Side-chain changes in a minibinder against a nuclear transport factor 2 family protein

The target was a nuclear transport factor 2 family protein from Actinomycetes.

Target sequence: MTEQFDLPAVLTELLYGTEDAEPLETTLDRLLAPDFVQRINGQVFQRQEFAPHVREMRKLAAGGGELQVLEQISTPAAVAGRYLFHMVAANGTALRFESHLFASVRDGTVARFVEVARQIENTDNDNFLTTTNAQ

Starting binder sequence: MKIIKVIPSPEVVLVKFKDDDGNERLALIEYDDDGEVEFVPYIDPNGEYVEGEPPEDLEDDLEEAVEYILSQ

Structure prediction before any mutation:
Amino acid sequence: MTEQFDLPAVLTELLYGTEDAEPLETTLDRLLAPDFVQRINGQVFQRQEFAPHVREMRKLAAGGGELQVLEQISTPAAVAGRYLFHMVAANGTALRFESHLFASVRDGTVARFVEVARQIENTDNDNFLTTTNAQ
Amino acid sequence: MKIIKVIPSPEVVLVKFKDDDGNERLALIEYDDDGEVEFVPYIDPNGEYVEGEPPEDLEDDLEEAVEYILSQ
């Protein structure tokens, strides 16, 4: 199979999945290699440490959200891109995170994430909503 | 090395390139405030994840990619 690995689908299942659809640990075992490691903003997390992190991120998206693929490049063994995660908390607060993410792929699963991620402040995007010159 | 596409950010560059053997490969380049390359993970032609300093045959071309990004 020489199909491109669908990293956006994986990211969507990780962040916006629900326990009703599939328990998180089952999702992680299906999507990630057994020796999965994440490096994010210089910190390294092993597979066992990744599940609690995903649970916390899912709480931030408890009111909904979506993934926006801004740019993506790929080879048969890796996918990398710039992704915008839109998250709505249970109280309706909107949050946005931009990630530059490199994923190595082995046997149809992700073996490594390497990322630089940051929260994008709403002020940086108010110009799209208020394009008048009053600003 | 022939750079095919660059995805810039303030602290990292994602690069798709073709090496001298014609293989398309990906790299992630981290750099400090002075533009020095600190970490280059990539997938080798055999599909193995590699990290550390760039291979010597790619070093000059990776520096070119960093200079391109810093010119943004």
């Amino acid at each position: 199979m020489t199909e491109q690995f669908d990293l956006p689908a994986v990211l969507t299942e990780l962040l916006y999945g629900t326990e009703d659809a599939e328990p998180l640990e089952t999702t992680l075992d299906r999507l990630l290699a057994p020796d999965f490691v994440q490096r994010i903003n210089g910190q390294v997390f092993q597979r066992q440490e990744f599940a609690p992190h995903v649970r916390e991120m899912r709480k931030l998206a408890a009111g909904g959200g979506e993934l926006q693929v801004l740019e993506q490049i790929s080879t048969p063994a890796a996918v990398a891109g710039r992704y915008l995660f839109h998250m709505v908390a249970a109280n309706g607060t909107a949050l946005r995170f931009e990630s530059h993410l490199f994923a190595s792929v082995r046997d149809g699963t992700v073996a490594r994430f390497v990322e630089v991620a940051r929260q994008i402040e709403n002020t940086d995007n108010d110009n799209f909503l208020t394009t008048t010159n009053a600003q | 090395m022939k750079i095919i596409k660059v995805i810039p950010s303030p602290e990292v560059v994602l690069v798709k390139f073709k090496d001298d053997d014609g293989n398309e490969r990906l790299a992630l380049i981290e750099y400090d405030d002075d533009g020095e390359v600190e970490f280059v993970p990539y997938i080798d032609p055999n599909g193995e994840y590699v990290e550390g300093e760039p291979p010597e045959d790619l070093e000059d071309d990776l520096e070119e990619a960093v200079e391109y990004i810093l010119s943004q």

Every structure and binding outcome described here was computed, and none was measured.

The first candidate made the change L26F in the binder's third strand, where leucine lay against target residues I73, S74, T75, A78, V79 and F102. It ranked worse than the starting design, which remained the baseline. The complex could not be modelled with confidence, so the idea that the ring was too bulky for this site is only a guess.

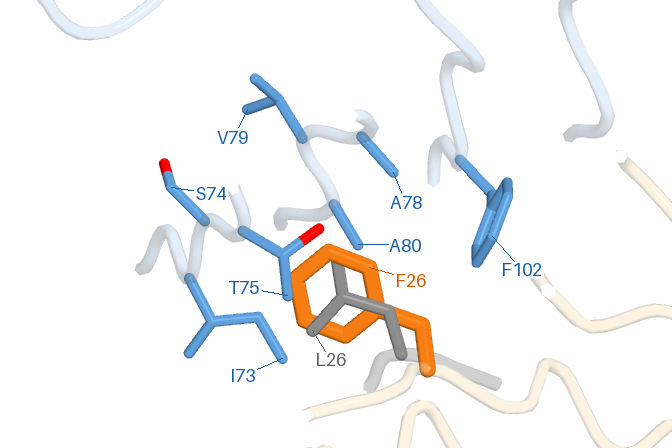
L26F near target I73, T75, A78 and F102, with the old side chain in gray, the new one in orange and target residues in blue. Here and below, any dashes link polar atoms that lie close in one sampled model; the description keeps to bonds found in a majority of the models.

Further along that strand, L28F replaced a leucine that touched target F102 and V114. Predicted binding was far stronger, and this candidate became the baseline. Phenylalanine kept both neighbors and also reached target E115, suggesting that the larger ring filled spare room over a hydrophobic patch.

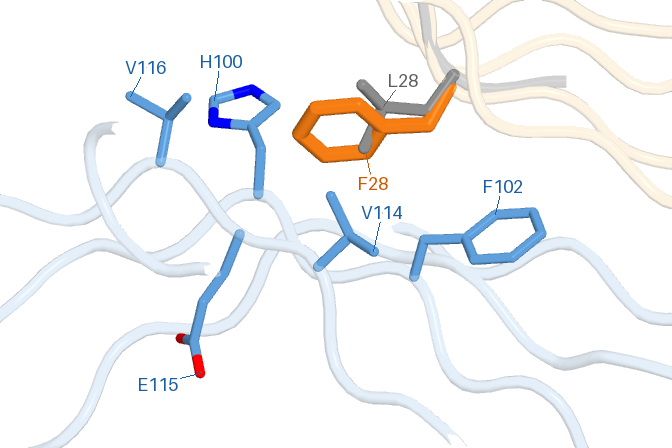
L28F beside target F102, V114 and E115.

R25Q removed the charge from a third-strand residue that only grazed target T75. The candidate ranked worse and was dropped. Glutamine grazed T75 too, so the contacts did not explain the loss.

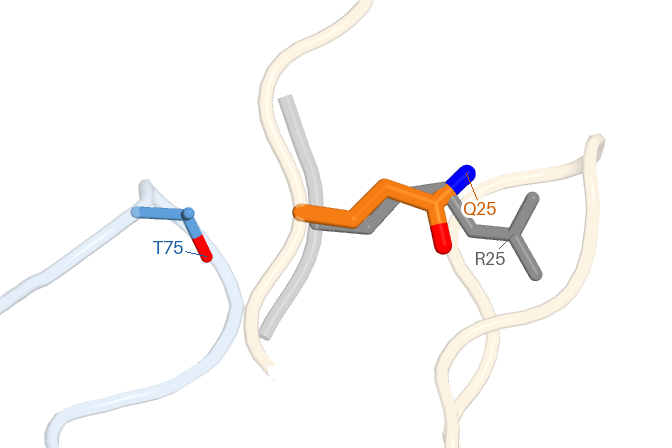
R25Q beside target T75.

In the fourth strand, P41A replaced a proline resting on target V114. This ranked better and was carried forward. Alanine made no lasting contact, but binder P8 gained a backbone hydrogen bond to target H100, and binder I43 met target A77. Proline restricts the backbone and lacks an amide hydrogen, so its removal may have let the sheet settle more comfortably against the target.

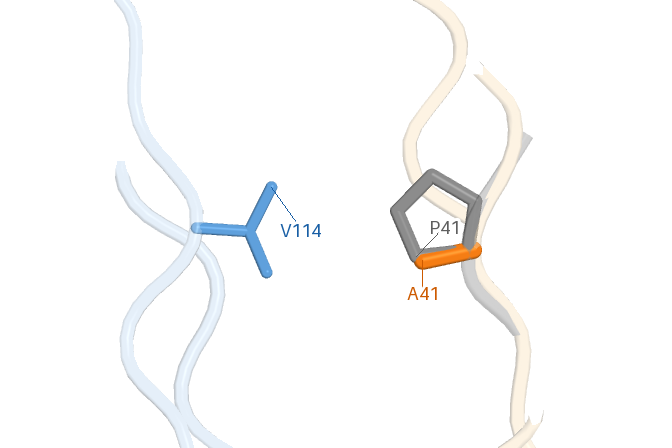
P41A beside target V114.

The next candidate combined L14F and I43T. L14, in the second strand, sat against target A80, G81 and H100, while I43, in the fourth, covered target A77, A78 and F102. Predicted binding was far weaker, and neither change was kept. F14 extended to target L101 and F102, whereas T43 only brushed A78 and F102. The binder's contacts with target H100 and R39 also rearranged. Crowding by the ring and loss of hydrophobic cover with threonine were both plausible causes, which this pair could not separate.

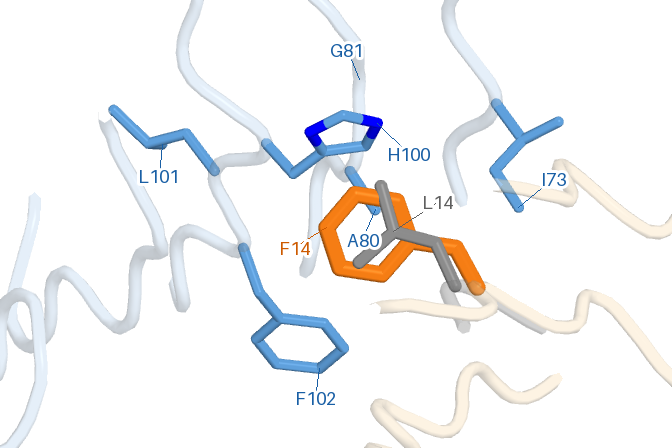
L14F among target A80, G81, H100, L101 and F102.

G52L added a side chain at a fifth-strand position that had no stable contact with the target. It ranked better, giving a new baseline. Leucine did not engage the target either, but the adjacent binder residue E53 formed a salt bridge with target R39. The benefit was probably indirect, perhaps because replacing a flexible glycine steadied the end of the strand.

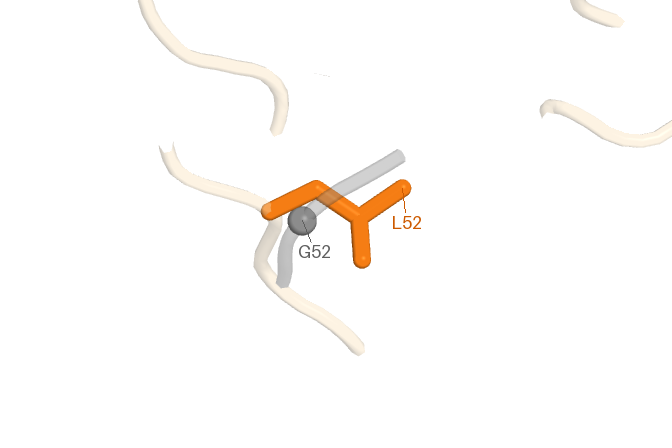
G52L, with no target residue near enough to show.

E53Q then put a neutral amide in place of the loop glutamate paired with target R39. The ranking hardly moved, and the baseline kept E53. Glutamine formed a hydrogen bond to R39, so a full charge at this position seemed unnecessary.

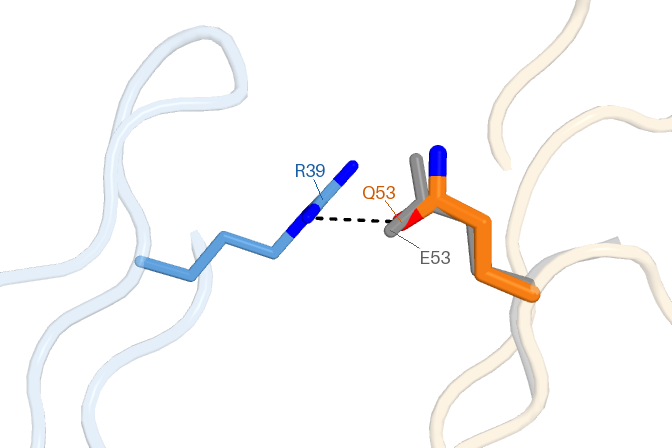
E53Q beside target R39.

In the second strand, K16R replaced a lysine that lay along target I73 and hydrogen-bonded to the backbone of target S74. Predicted binding weakened, so lysine stayed. Arginine still touched I73 but lacked the hydrogen bond, and binder I7 and L26 lost contact with target Q72 and F102, respectively. The charge was the same, which suggests that lysine's reach and compact tip were what suited the site.

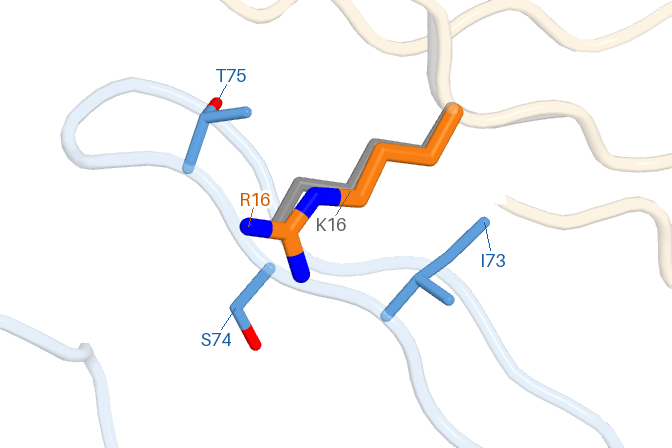
K16R beside target I73, S74 and T75.

F28E and D44S were made together. The binder's F28 ring contacted target F102, V114 and E115, while D44, in the fourth strand, had no regular target partner. The pair ranked worse and was set aside. E28 still reached F102 and V114 but not E115, S44 stayed out of contact, and the backbone hydrogen bond from binder P8 to target H100 disappeared. Moving a carboxylate out of water and onto a hydrophobic patch was the likely cost, although D44S could have contributed.

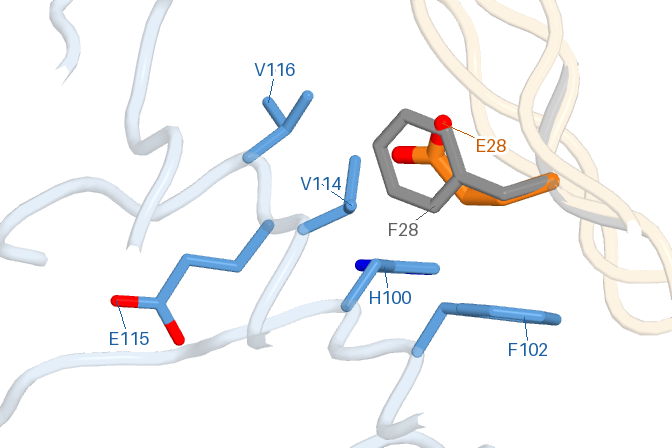
F28E beside target F102, V114 and E115.

L26I placed an isomer of leucine at the site bordered by target I73 to T75, A78, V79 and F102. Predicted binding was about the same, and leucine was retained. Isoleucine held all those contacts except V79. Taken with L26F, this suggested that the site tolerated different branching more readily than a large ring.

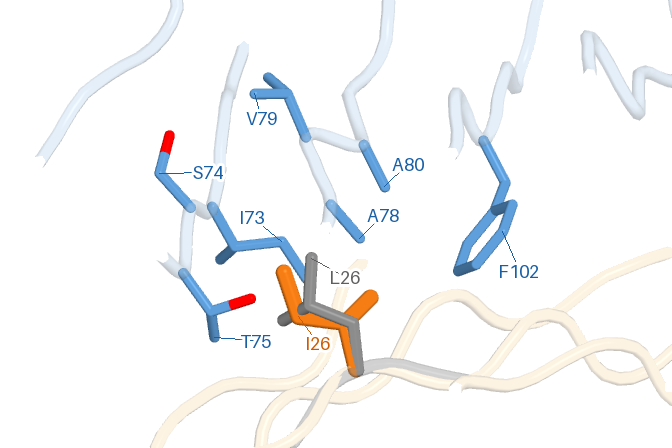
L26I among target I73, S74, T75, A78, V79 and F102.

Another candidate paired P8S, in the first strand, with L62M, in the helix. The backbone of P8 hydrogen-bonded to target H100, and L62 had no persistent target contact. This candidate ranked better, and both changes entered the baseline. S8 only skimmed H100, and M62 remained off the interface. The contacts offered no explanation for the gain, and neither change could be credited alone.

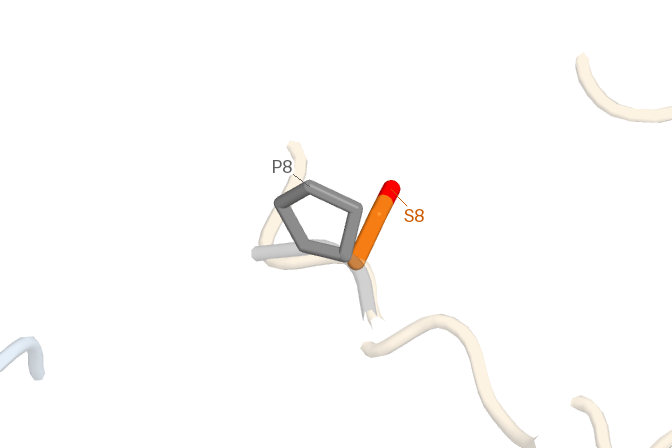
P8S, with no target residue near enough to show.

R25K exchanged the arginine that lightly touched target T75 for another positive residue. The result was weaker predicted binding, and the change was discarded. Lysine touched T75 just as lightly, while binder I43 lost contact with target A78. Since glutamine had also ranked worse here, arginine may have supported the binder's own structure in a way that charge alone could not.

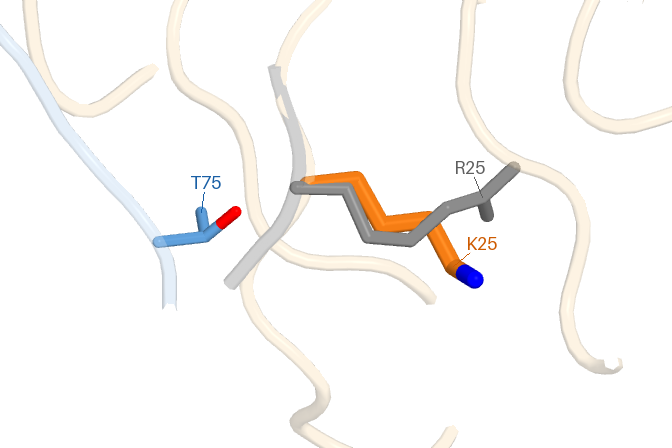
R25K beside target T75.

V15I slightly enlarged a second-strand residue in marginal contact with target I73. It ranked about level with the baseline and was not adopted. The contact remained marginal, so the extra carbon apparently added little to the interface.

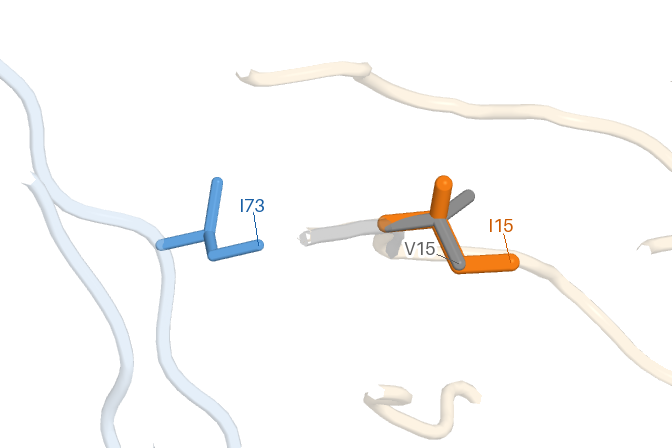
V15I beside target I73.

M1V was next combined with L14F. The binder's terminal methionine made no lasting target contact, and L14 lay over target A80, G81 and H100. The candidate ranked far worse, leaving the baseline as it was. V1 made no lasting contact either, and F14 again reached target L101 and F102. Binder L26 traded target S74 and T75 for A80, and binder F28 lost target E115. Although L14F was never tested alone, large losses with different partners pointed to the ring, which may have gained its contacts by pushing neighboring side chains out of place.

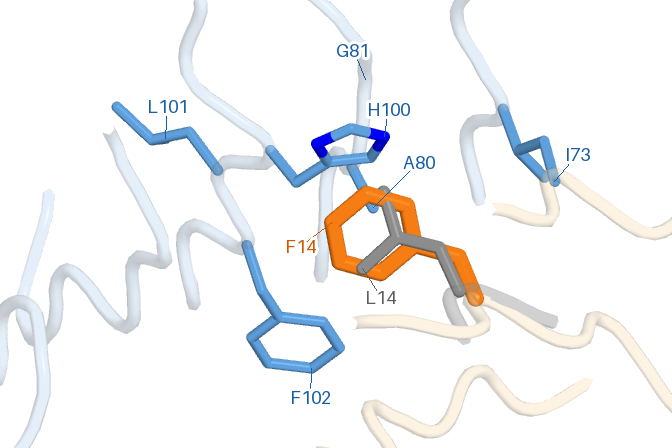
L14F near target I73, A80, G81, H100 and F102.

E53V put a nonpolar side chain at the loop position that formed a salt bridge with target R39. Predicted binding was essentially unchanged, and glutamate stayed. Valine had no consistent target contact, implying that the bridge was dispensable and was unlikely to be the main reason G52L had helped.

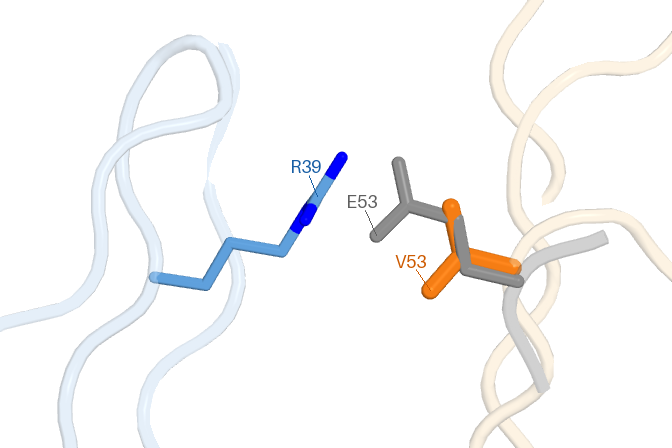
E53V beside target R39.

E38R reversed the charge of a fourth-strand residue that made only glancing contact with target R39. The candidate ranked much like the baseline and was not taken forward. The new arginine lay close to the positive R39, and binder E11 gained contact with target V116. Any repulsion was evidently small or offset, perhaps because water screened the charges.

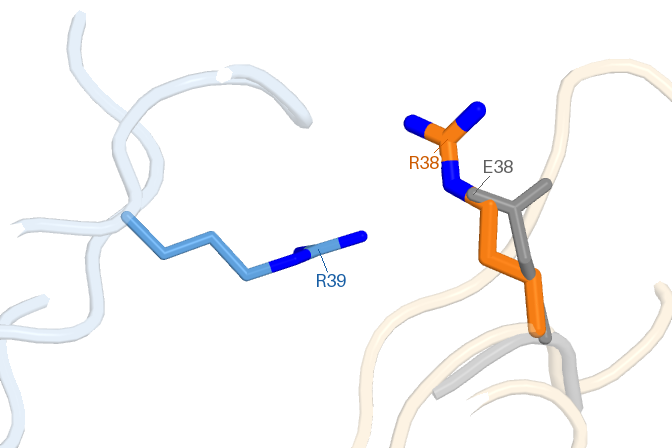
E38R beside target R39.

E38D and F39E altered adjacent residues of the fourth strand. Binder E38 brushed target R39, while binder F39 rested against target R39 and V114. Together the changes ranked worse, and both were dropped. D38 lost contact, and E39 formed a salt bridge with R39 but left V114. Binder E51 also paired with that arginine, while binder E30 and E53 lost their bridges to it. The candidate had probably given up useful hydrophobic contact merely to exchange salt-bridge partners, though the effect of F39E was not isolated.

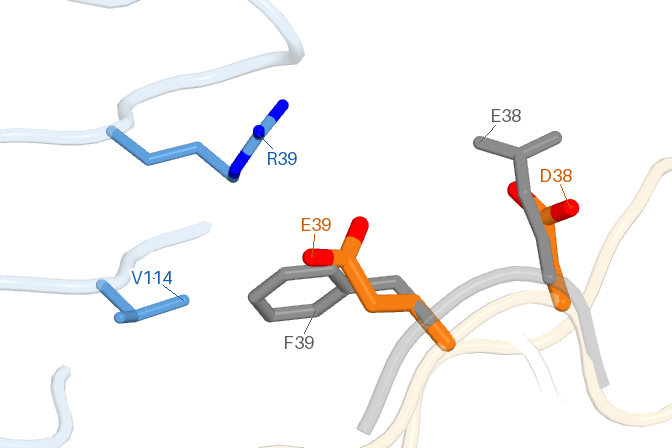
F39E and E38D near target R39 and V114.

In the fifth strand, Y49Q replaced a tyrosine that spanned target F102, S104, R112 and V114. Predicted binding was weaker, and the baseline stood. Glutamine hydrogen-bonded to S104 and still touched F102 and R112, but no longer reached V114. The bridge from binder E53 to target R39 also vanished. The new hydrogen bond apparently could not replace the broad surface of the ring.

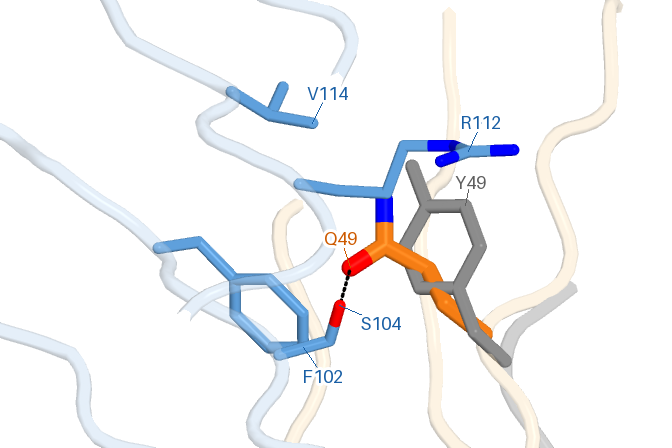
Y49Q among target F102, S104, R112 and V114.

Y49K put a positive charge in place of the same tyrosine, over target F102, S104, R112 and V114. It ranked far worse and was not kept. Of those neighbors lysine retained only R112, and its charge came close to target R106. A salt bridge gained between binder E11 and target R118 did not compensate. Losing the ring while placing a cation among arginines probably explained why this loss exceeded that with glutamine.

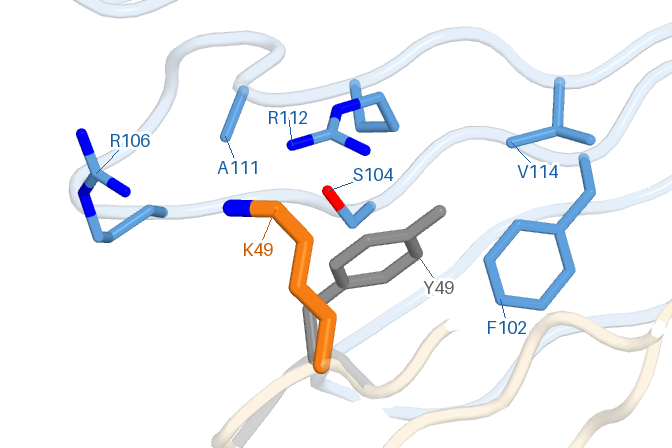
Y49K near target F102, R106, R112 and V114.

The best design overall carried P8S, L28F, P41A, G52L and L62M. It ranked far better than the starting design, and its interface was predicted with confidence.

Final binder sequence: MKIIKVISSPEVVLVKFKDDDGNERLAFIEYDDDGEVEFVAYIDPNGEYVELEPPEDLEDDMEEAVEYILSQ

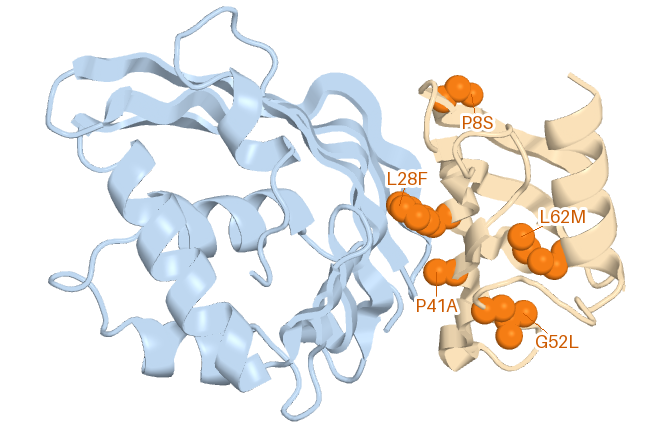
The final complex, with the target in pale blue, the binder in pale orange and the side chains that differ from the start as orange spheres.

Overall, the predictions favored a binder sheet that laid well-fitted hydrophobic side chains across the target's strands. Aromatic residues suited the region around target F102 and V114: binder F28 gave the largest gain, Y49 outranked glutamine and lysine, and F39 was probably worth keeping. Medium-sized aliphatic residues suited the region from target I73 to G81, with leucine at binder position 14, leucine or isoleucine at 26 and, less certainly, isoleucine at 43. Lysine was preferred at binder position 16, where it reached the backbone of target S74. Binder K5, I7, S9, V12 and E30 also lined the interface but were never varied.

Outside the main contacts, the predictions favored binder R25, A41, L52 and the pair S8 and M62, probably for indirect reasons, and were largely indifferent to charge at binder positions 38 and 53 near target R39. They argued against phenylalanine at binder position 26, arginine at 16 and especially lysine at 49. On the evidence of paired changes, they also disfavored phenylalanine at 14 and glutamate in place of the rings at 28 and 39.